Side-chain replacements in an antibody Fv directed at a DUF2442 domain-containing protein

The site on this DUF2442 domain-containing protein from Geobacteraceae poses a problem of mixed chemistry. Its short helices and loops place prolines, glycines and other nonpolar residues beside aspartates, histidines and asparagines, so a binder must cover nonpolar surface while satisfying nearby polar groups. All structures and binding outcomes described here were computed, and none came from an assay.

Target sequence: MYWDVISATVTNHLEFSVTFADGLSGRVKLLPTHLHGVFAPLGDPDMFNRLQVSDGFVSWPGNIDLAPDAMYEAIRRDGEWLLD

Starting Fv: VH: QVQLQESGPELVKPGASVKISCKASGYTSTSYFMSWVKQSNGKSLEWIGIIFIDGDYINYNQKFKGKATLTVDQASSTAYMQLNSLTSEDSAVYYCVRIDIDYFYFEYWGQGTTLTVSS VL: DIVLTQSPSSIYASLGERVTLTCKASQDIGNFVNWFQQKPGKSPKTLIYRASNLADGVPSRFSGGGSGQDYSLTISSLEFEDIGIYYCLQTLTNPKTFGGGTRLEIK

The predicted pose of the binder on its target:
């Protein structure tokens, strides 16, 4: 799919840059209000820095992942995705 | 203002267990981590582990796995650390520390709990 | 484990003097460095986070700097209340680790 993530790189705490299959790129930031439930571990940089790309989406250990189509649309519209 | 109140000093015998509490007050946010630190001989500092205050995330320094158990009671804003099978090497001051979620730093420290394990 | 080496181990300085403490990490720690002060018989107080940001309520005479493996804490004009032990801490990688401390005394 054109919204498949092909690369992602941590750029700051709770921030990463991402590039999609069609060349769109942008920034994703997880706000503190998003760090609950399964996402809580990502507040620790030891966990956050384990960001990886597989099968067209970003993920972290423990089956933590983000939907690439929602990410794509936010970045296409706004240049970034702020998760709250 | 944020305050962390730890339970009082403990004098215990070898082989016993102790449970130290850390009650947080003055917070408007419920999204933070609590961490525990051992200070030996008034200077040597070691990180014990981390727990998210309203989730299941816990991570330990490997050195303290099996020695320390971290828990929380979210309703009372209280974190706990249990230390098992105590020896004289466990005698130290133990601090709880609130970790800021935005910048992930040791933001506020408790007053410390002195543990003395007498032989 | 990441080793933090602080230097010097002790500083004797005069009131009003500029004082600089250093913290060297065994690997790049990406500015995940805290500095905290511990006065005798007291609990620690955090001064600096993310290498260079001043924590709330900390006097502006304190500043932090550095990057990569090399970090510093500076007191621009030493005051009597600054007596104590200063520690650096890295929070990037588990286990989180502390430096051995620098003891600051007034001449």

Binder residues are marked HC (heavy chain) or LC (light chain), and unmarked residues belong to the target. Numbering runs sequentially along each chain and follows no antibody scheme.

In the starting model, HC Phe33, HC Phe52, HC Tyr57 and HC Phe104 lay against the stretch from Ala40 to Met47, while HC Ile101 covered Pro32 and Leu35. LC Phe32 met His13 and Pro45, LC Asn94 hydrogen-bonded to Asp46, and LC Lys96 formed a salt bridge with Asp44. Each mutant was built on and compared with the current lead, initially this design.

HC Asp56→Glu + LC Phe32→Tyr + LC Leu92→Asn was predicted to bind better and became the current lead. In CDR-L1, the tyrosine preserved the ring's packing on His13 and Pro45 and added a hydrogen bond to His13. In CDR-L3, the asparagine kept the backbone bond to Asp46 and gained a bond to Asn49. HC position 56 made no steady contact either way. The added polar pairings may have helped, although no replacement was tested alone.

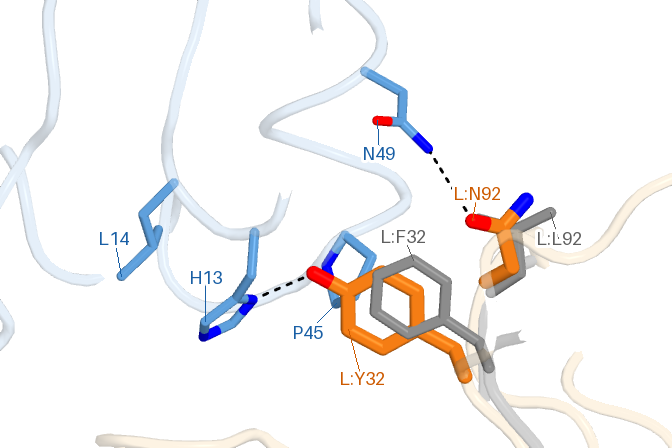
LC Phe32→Tyr and LC Leu92→Asn near His13, Leu14, Pro45 and Asn49, with old side chains gray, new ones orange and target residues blue. Each close-up shows one of several predicted models, with close polar atoms joined by dashes; only those that persist from model to model count as bonds in the text.

HC Phe52→Ser + LC Thr93→Ser was predicted to bind better again and was carried forward. The CDR-H2 phenylalanine had rested on Ala40, which serine only grazed, and LC position 93 stayed marginal to Asp46. Elsewhere, HC Ser31 gained hydrogen bonds to the backbone of Pro32 and Leu35, and HC Phe33 reached Asp44, though two contacts with His13 lapsed. Removing bulk may have let the heavy chain settle differently.

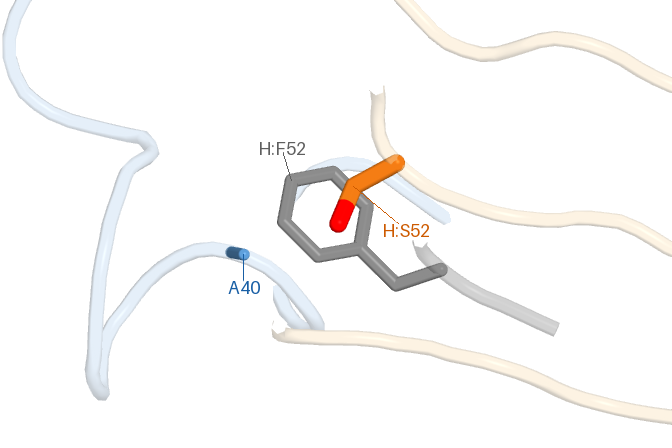
HC Phe52→Ser beside Ala40.

For HC Asp54→Gly + HC Asp102→Glu + LC Tyr32→Phe, predicted binding was about unchanged, and the current lead stayed. HC Asp54 had bonded to the Gly37 backbone, a role that passed to HC Glu56, and HC Glu102 met Pro32 as aspartate had. LC Phe32 kept its packing without the bond to His13, suggesting that the ring mattered more than the hydroxyl.

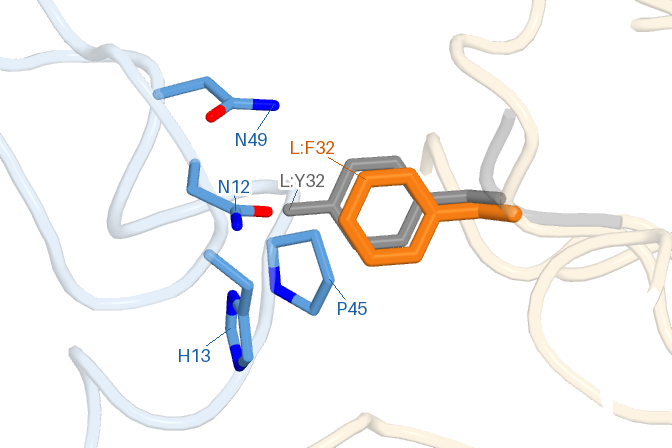
LC Tyr32→Phe among Asn12, His13, Pro45 and Asn49.

HC Phe33→Asp + HC Phe104→Ile + LC Lys96→Val was predicted to bind far worse and was discarded. No reliable complex emerged. The mutant removed two rings that had covered Gly43 and Asp44, along with the salt bridge to Asp44, and an added carboxylate there would plausibly be repelled.

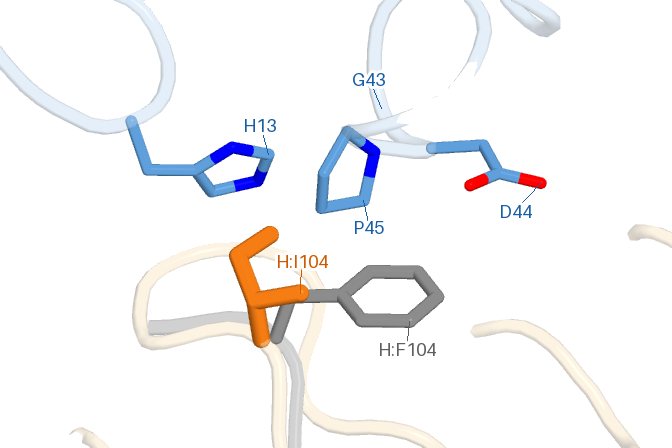
HC Phe104→Ile, overlaid on the earlier pose, with His13, Gly43, Asp44 and Pro45.

HC Asp102→Ile + LC Gly30→Lys made no appreciable difference to predicted binding and was not adopted. Isoleucine lay against Pro32 just as aspartate had, so this CDR-H3 contact apparently required no charge. The lysine merely brushed Asn49, where glycine had made no steady contact.

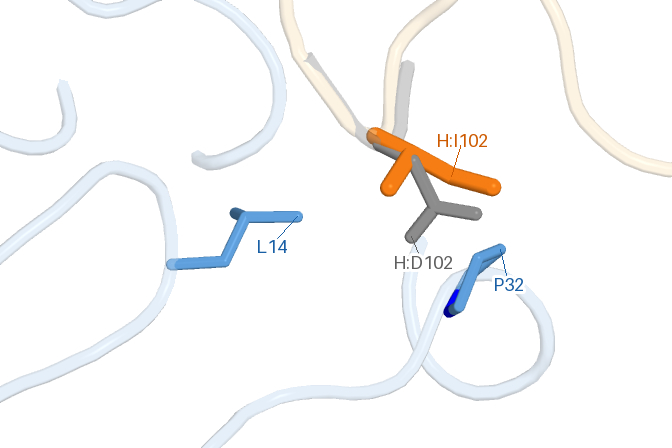
HC Asp102→Ile near Leu14 and Pro32.

The mutant HC Asp54→Thr + HC Phe104→Trp + LC Ser93→Thr was predicted to bind worse. Tryptophan covered the same residues as phenylalanine: His13, Gly43, Asp44 and Pro45. The Gly37 bond again shifted from HC position 54 to HC Glu56, and LC Thr93 hardly reached Asp46. HC Phe33 lost Asp44 and HC Ser31 lost Leu35, perhaps because the larger ring displaced its surroundings.

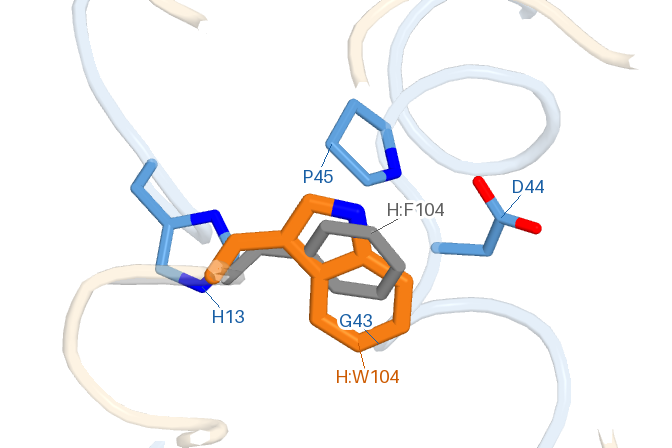
HC Phe104→Trp against His13, Gly43, Asp44 and Pro45.

With HC Phe33→Pro + HC Tyr57→Arg + LC Tyr32→Trp, the Fv was predicted to bind much worse, and its placement became uncertain. HC Tyr57 had spanned Ala40, Pro41, Asp44 and Met47 while hydrogen-bonding to Asp44. Flexible arginine might imitate that broad ring poorly, but the simultaneous loss of HC Phe33 and enlargement of LC Tyr32 left the cause unresolved.

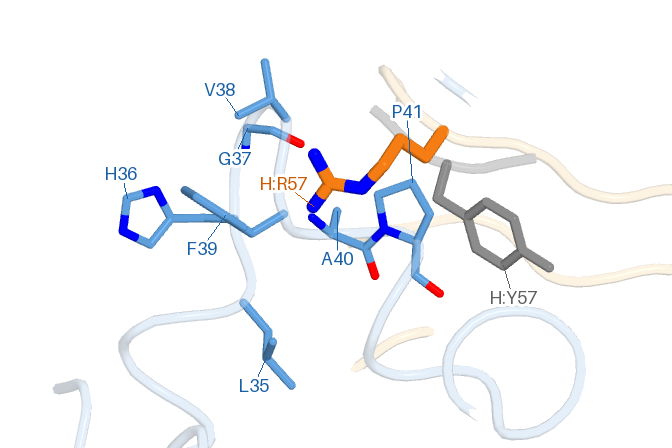
HC Tyr57→Arg, overlaid on the earlier pose, beside the segment from Leu35 to Pro41.

HC Tyr105→Ala + HC Glu107→Asp was predicted to bind about as well as the current lead, which was retained. Neither CDR-H3 position contacted the target steadily, before or after. The hydrogen bonds of HC Ser31, and one from LC Arg50 to Asn12, disappeared without evident cost.

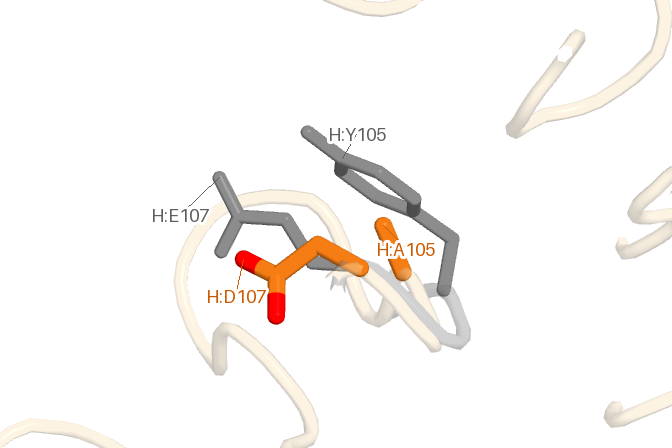
HC Tyr105→Ala and HC Glu107→Asp, with no target residue close enough to be drawn.

HC Ser52→Ile + LC Thr91→Val + LC Ser93→Gln was predicted to bind worse. Isoleucine restored packing on Ala40, but the bonds from HC Ser31 and HC Asp54 to the target backbone vanished. The LC positions remained peripheral to Pro45 and Asp46. As with the original phenylalanine, bulk at HC position 52 may have hindered seating, although LC position 93 changed in both comparisons too.

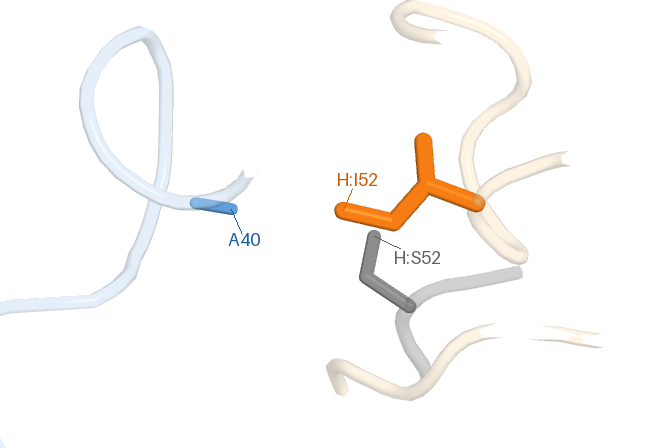
HC Ser52→Ile beside Ala40.

Next, HC Phe33→Leu + HC Tyr57→Asp was predicted to bind worse than the current lead. Neither new side chain held a steady contact, so the aromatic cover over Ala40, Pro41, Gly43, Asp44 and Met47 was depleted. Aspartate is short and shares the charge of Asp44, which probably made it a poor substitute for tyrosine.

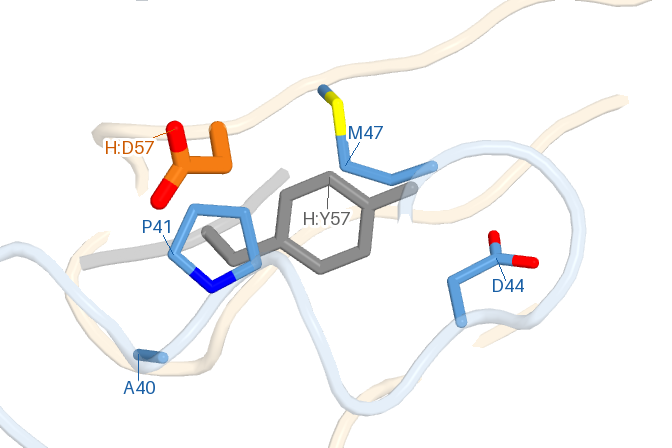
HC Tyr57→Asp with Ala40, Pro41, Asp44 and Met47.

HC Ile50→Asn + HC Tyr103→Ser + LC Asn94→Tyr was predicted to bind far worse, with no dependable binding geometry. The HC residues had only skimmed Asp44 and His13, respectively, whereas LC Asn94 had hydrogen-bonded to both Asp44 and Asp46. Exchanging that compact amide for a large ring was the likeliest cause, though the HC replacements could have disturbed loop structure.

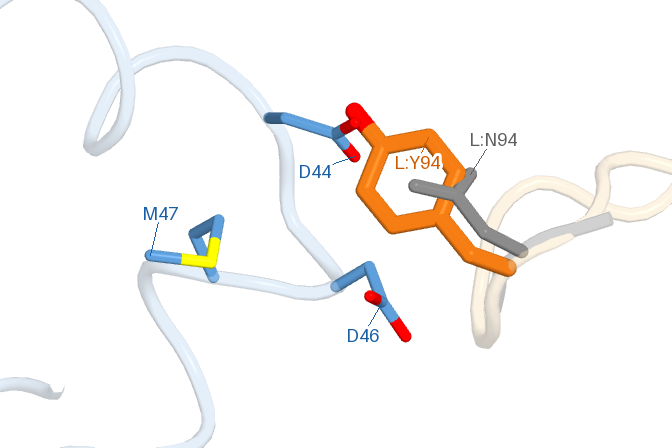
LC Asn94→Tyr, overlaid on the earlier pose, with Asp44, Asp46 and Met47.

HC Ser31→Gly + HC Ile99→Val left predicted binding essentially level and was not kept. Glycine, lacking a hydroxyl, gave up the bonds to the Pro32 and Leu35 backbone, while HC position 99 had no steady contact in either form. Those bonds may have offered little advantage over bonds to water.

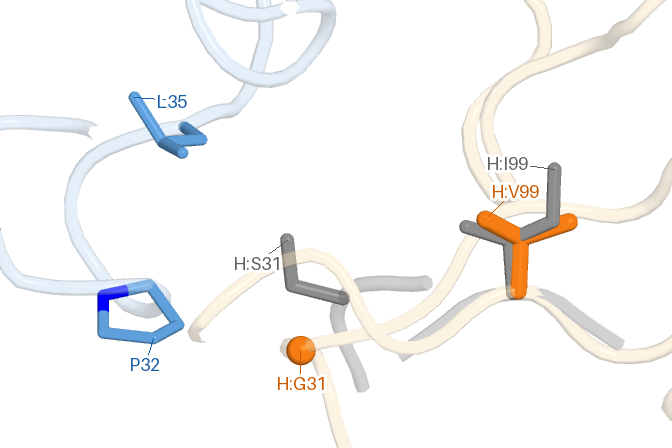
HC Ser31→Gly and HC Ile99→Val, shown with Pro32 and Leu35.

Combining HC Ser31→Gly + LC Gly30→Lys gave predicted binding comparable to that of the current lead, which remained. The serine's bonds were again lost, and lysine again only approached Asn49. Their dispensability suggested that the earlier gain accompanying HC Ser52 had not depended on these bonds.

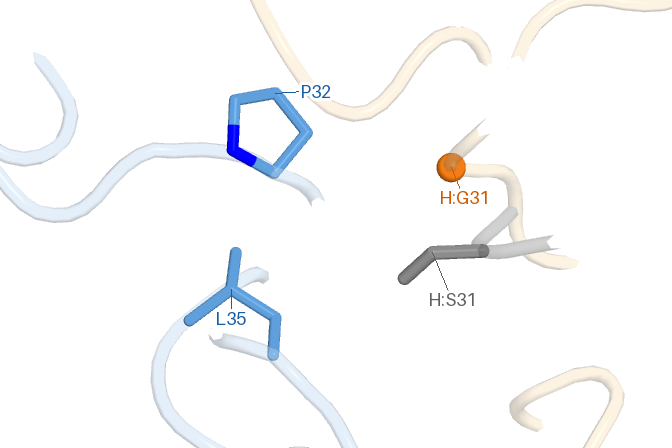
HC Ser31→Gly near Pro32 and Leu35.

HC Tyr103→Phe + HC Phe104→Pro + LC Tyr32→Asp was predicted to bind much worse and could not be positioned with confidence. HC Tyr103 had been marginal, but HC Phe104 and LC Tyr32 had both covered His13 and Pro45. Neither proline nor aspartate offers a comparable flat face, and proline may also have distorted CDR-H3.

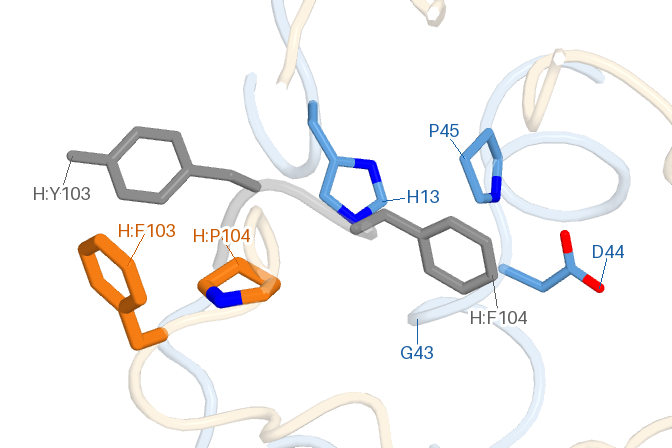
HC Phe104→Pro and HC Tyr103→Phe, overlaid on the earlier pose, with His13, Gly43, Asp44 and Pro45.

HC Asp102→Lys + LC Tyr32→His + LC Asn94→Arg was also predicted to bind far worse. Lysine still met Pro32, and histidine kept the packing of LC Tyr32 without its hydrogen bond. Arginine formed a salt bridge with Asp46, as did LC Lys96, but it forfeited the asparagine's hydrogen bonds and approached the target's own Arg50. Repulsion and the lost bonds may have outweighed the new ion pairs.

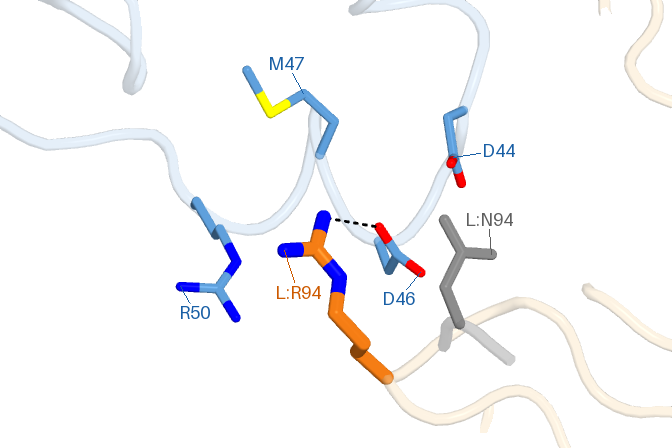
LC Asn94→Arg among the target's Asp44, Asp46, Met47 and Arg50.

A large fall in predicted binding followed HC Glu56→Ile + HC Phe104→Ile. HC position 56 still touched Gly37, but HC Ile104 retained only His13 and Pro45, leaving Gly43 and Asp44. A branched side chain apparently could not span what the ring had, although losing the glutamate may have contributed.

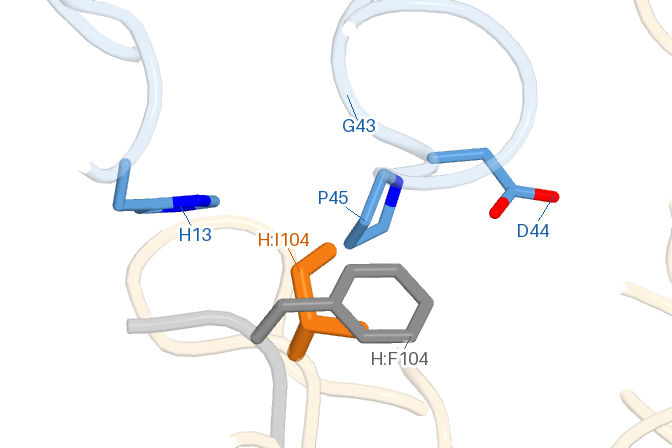
HC Phe104→Ile with His13, Gly43, Asp44 and Pro45.

HC Tyr103→Phe + LC Tyr32→Arg was predicted to bind worse. HC position 103 stayed at the fringe of His13. Arginine kept a hydrogen bond to His13 and contact with Pro45, yet neither it nor HC Phe104 now packed against the histidine. This again suggested that ring packing counted for more than the bond.

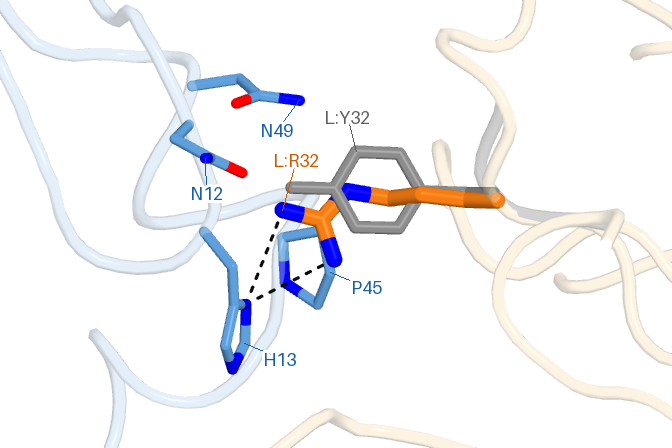
LC Tyr32→Arg among Asn12, His13, Pro45 and Asn49.

HC Phe33→Leu + HC Glu56→Leu was predicted to bind far worse. HC Leu33 again failed to reach Gly43 and Asp44, while HC Leu56 preserved contact with Gly37. HC Tyr57 also lost Ala40, and HC Phe104 lost His13. The contacts did not explain why this mutant fared worse than the earlier one carrying HC Leu33.

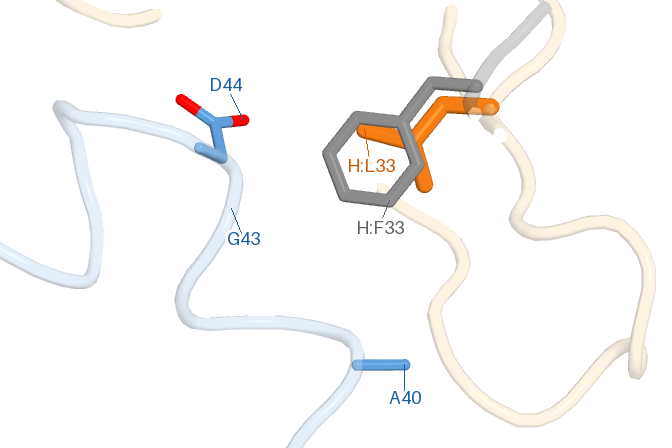
HC Phe33→Leu near Ala40, Gly43 and Asp44.

The best design overall carried HC Phe52→Ser + HC Asp56→Glu + LC Phe32→Tyr + LC Leu92→Asn + LC Thr93→Ser. It was predicted to bind far better than the starting Fv, with a confidently modelled interface.

Final Fv: VH: QVQLQESGPELVKPGASVKISCKASGYTSTSYFMSWVKQSNGKSLEWIGIISIDGEYINYNQKFKGKATLTVDQASSTAYMQLNSLTSEDSAVYYCVRIDIDYFYFEYWGQGTTLTVSS VL: DIVLTQSPSSIYASLGERVTLTCKASQDIGNYVNWFQQKPGKSPKTLIYRASNLADGVPSRFSGGGSGQDYSLTISSLEFEDIGIYYCLQTNSNPKTFGGGTRLEIK

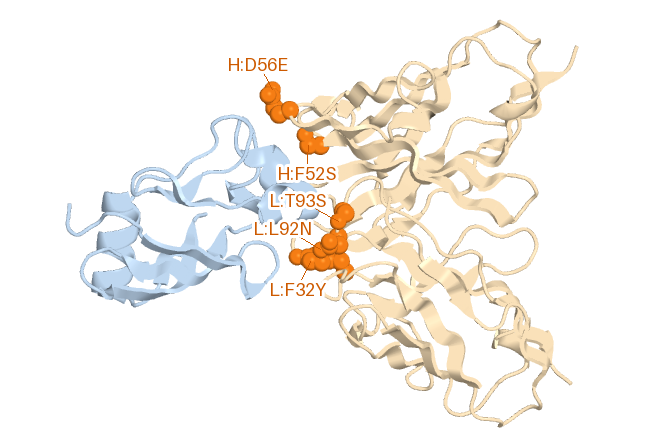
The final complex, with the target pale blue, the binder pale orange and side chains that differ from the start as orange spheres.

Although no replacement was examined singly, the predictions favored an aromatic core: phenylalanine at HC 33 and HC 104 over Gly43 and Asp44, tyrosine at HC 57 across Ala40, Pro41 and Met47, and tyrosine or phenylalanine at LC 32 against His13 and Pro45. Around Asp44, Asp46 and Asn49, they favored asparagines at LC 92 and LC 94 together with LC Lys96. Small serines at HC 52 and LC 93 accompanied a predicted gain, whereas HC 31, HC 102, HC 105 and LC 30 tolerated change. The predictions argued against replacing the core rings with aliphatic, charged or larger side chains, placing acids beside Asp44, putting bulky or cationic residues at LC 94, and possibly making HC 56 nonpolar.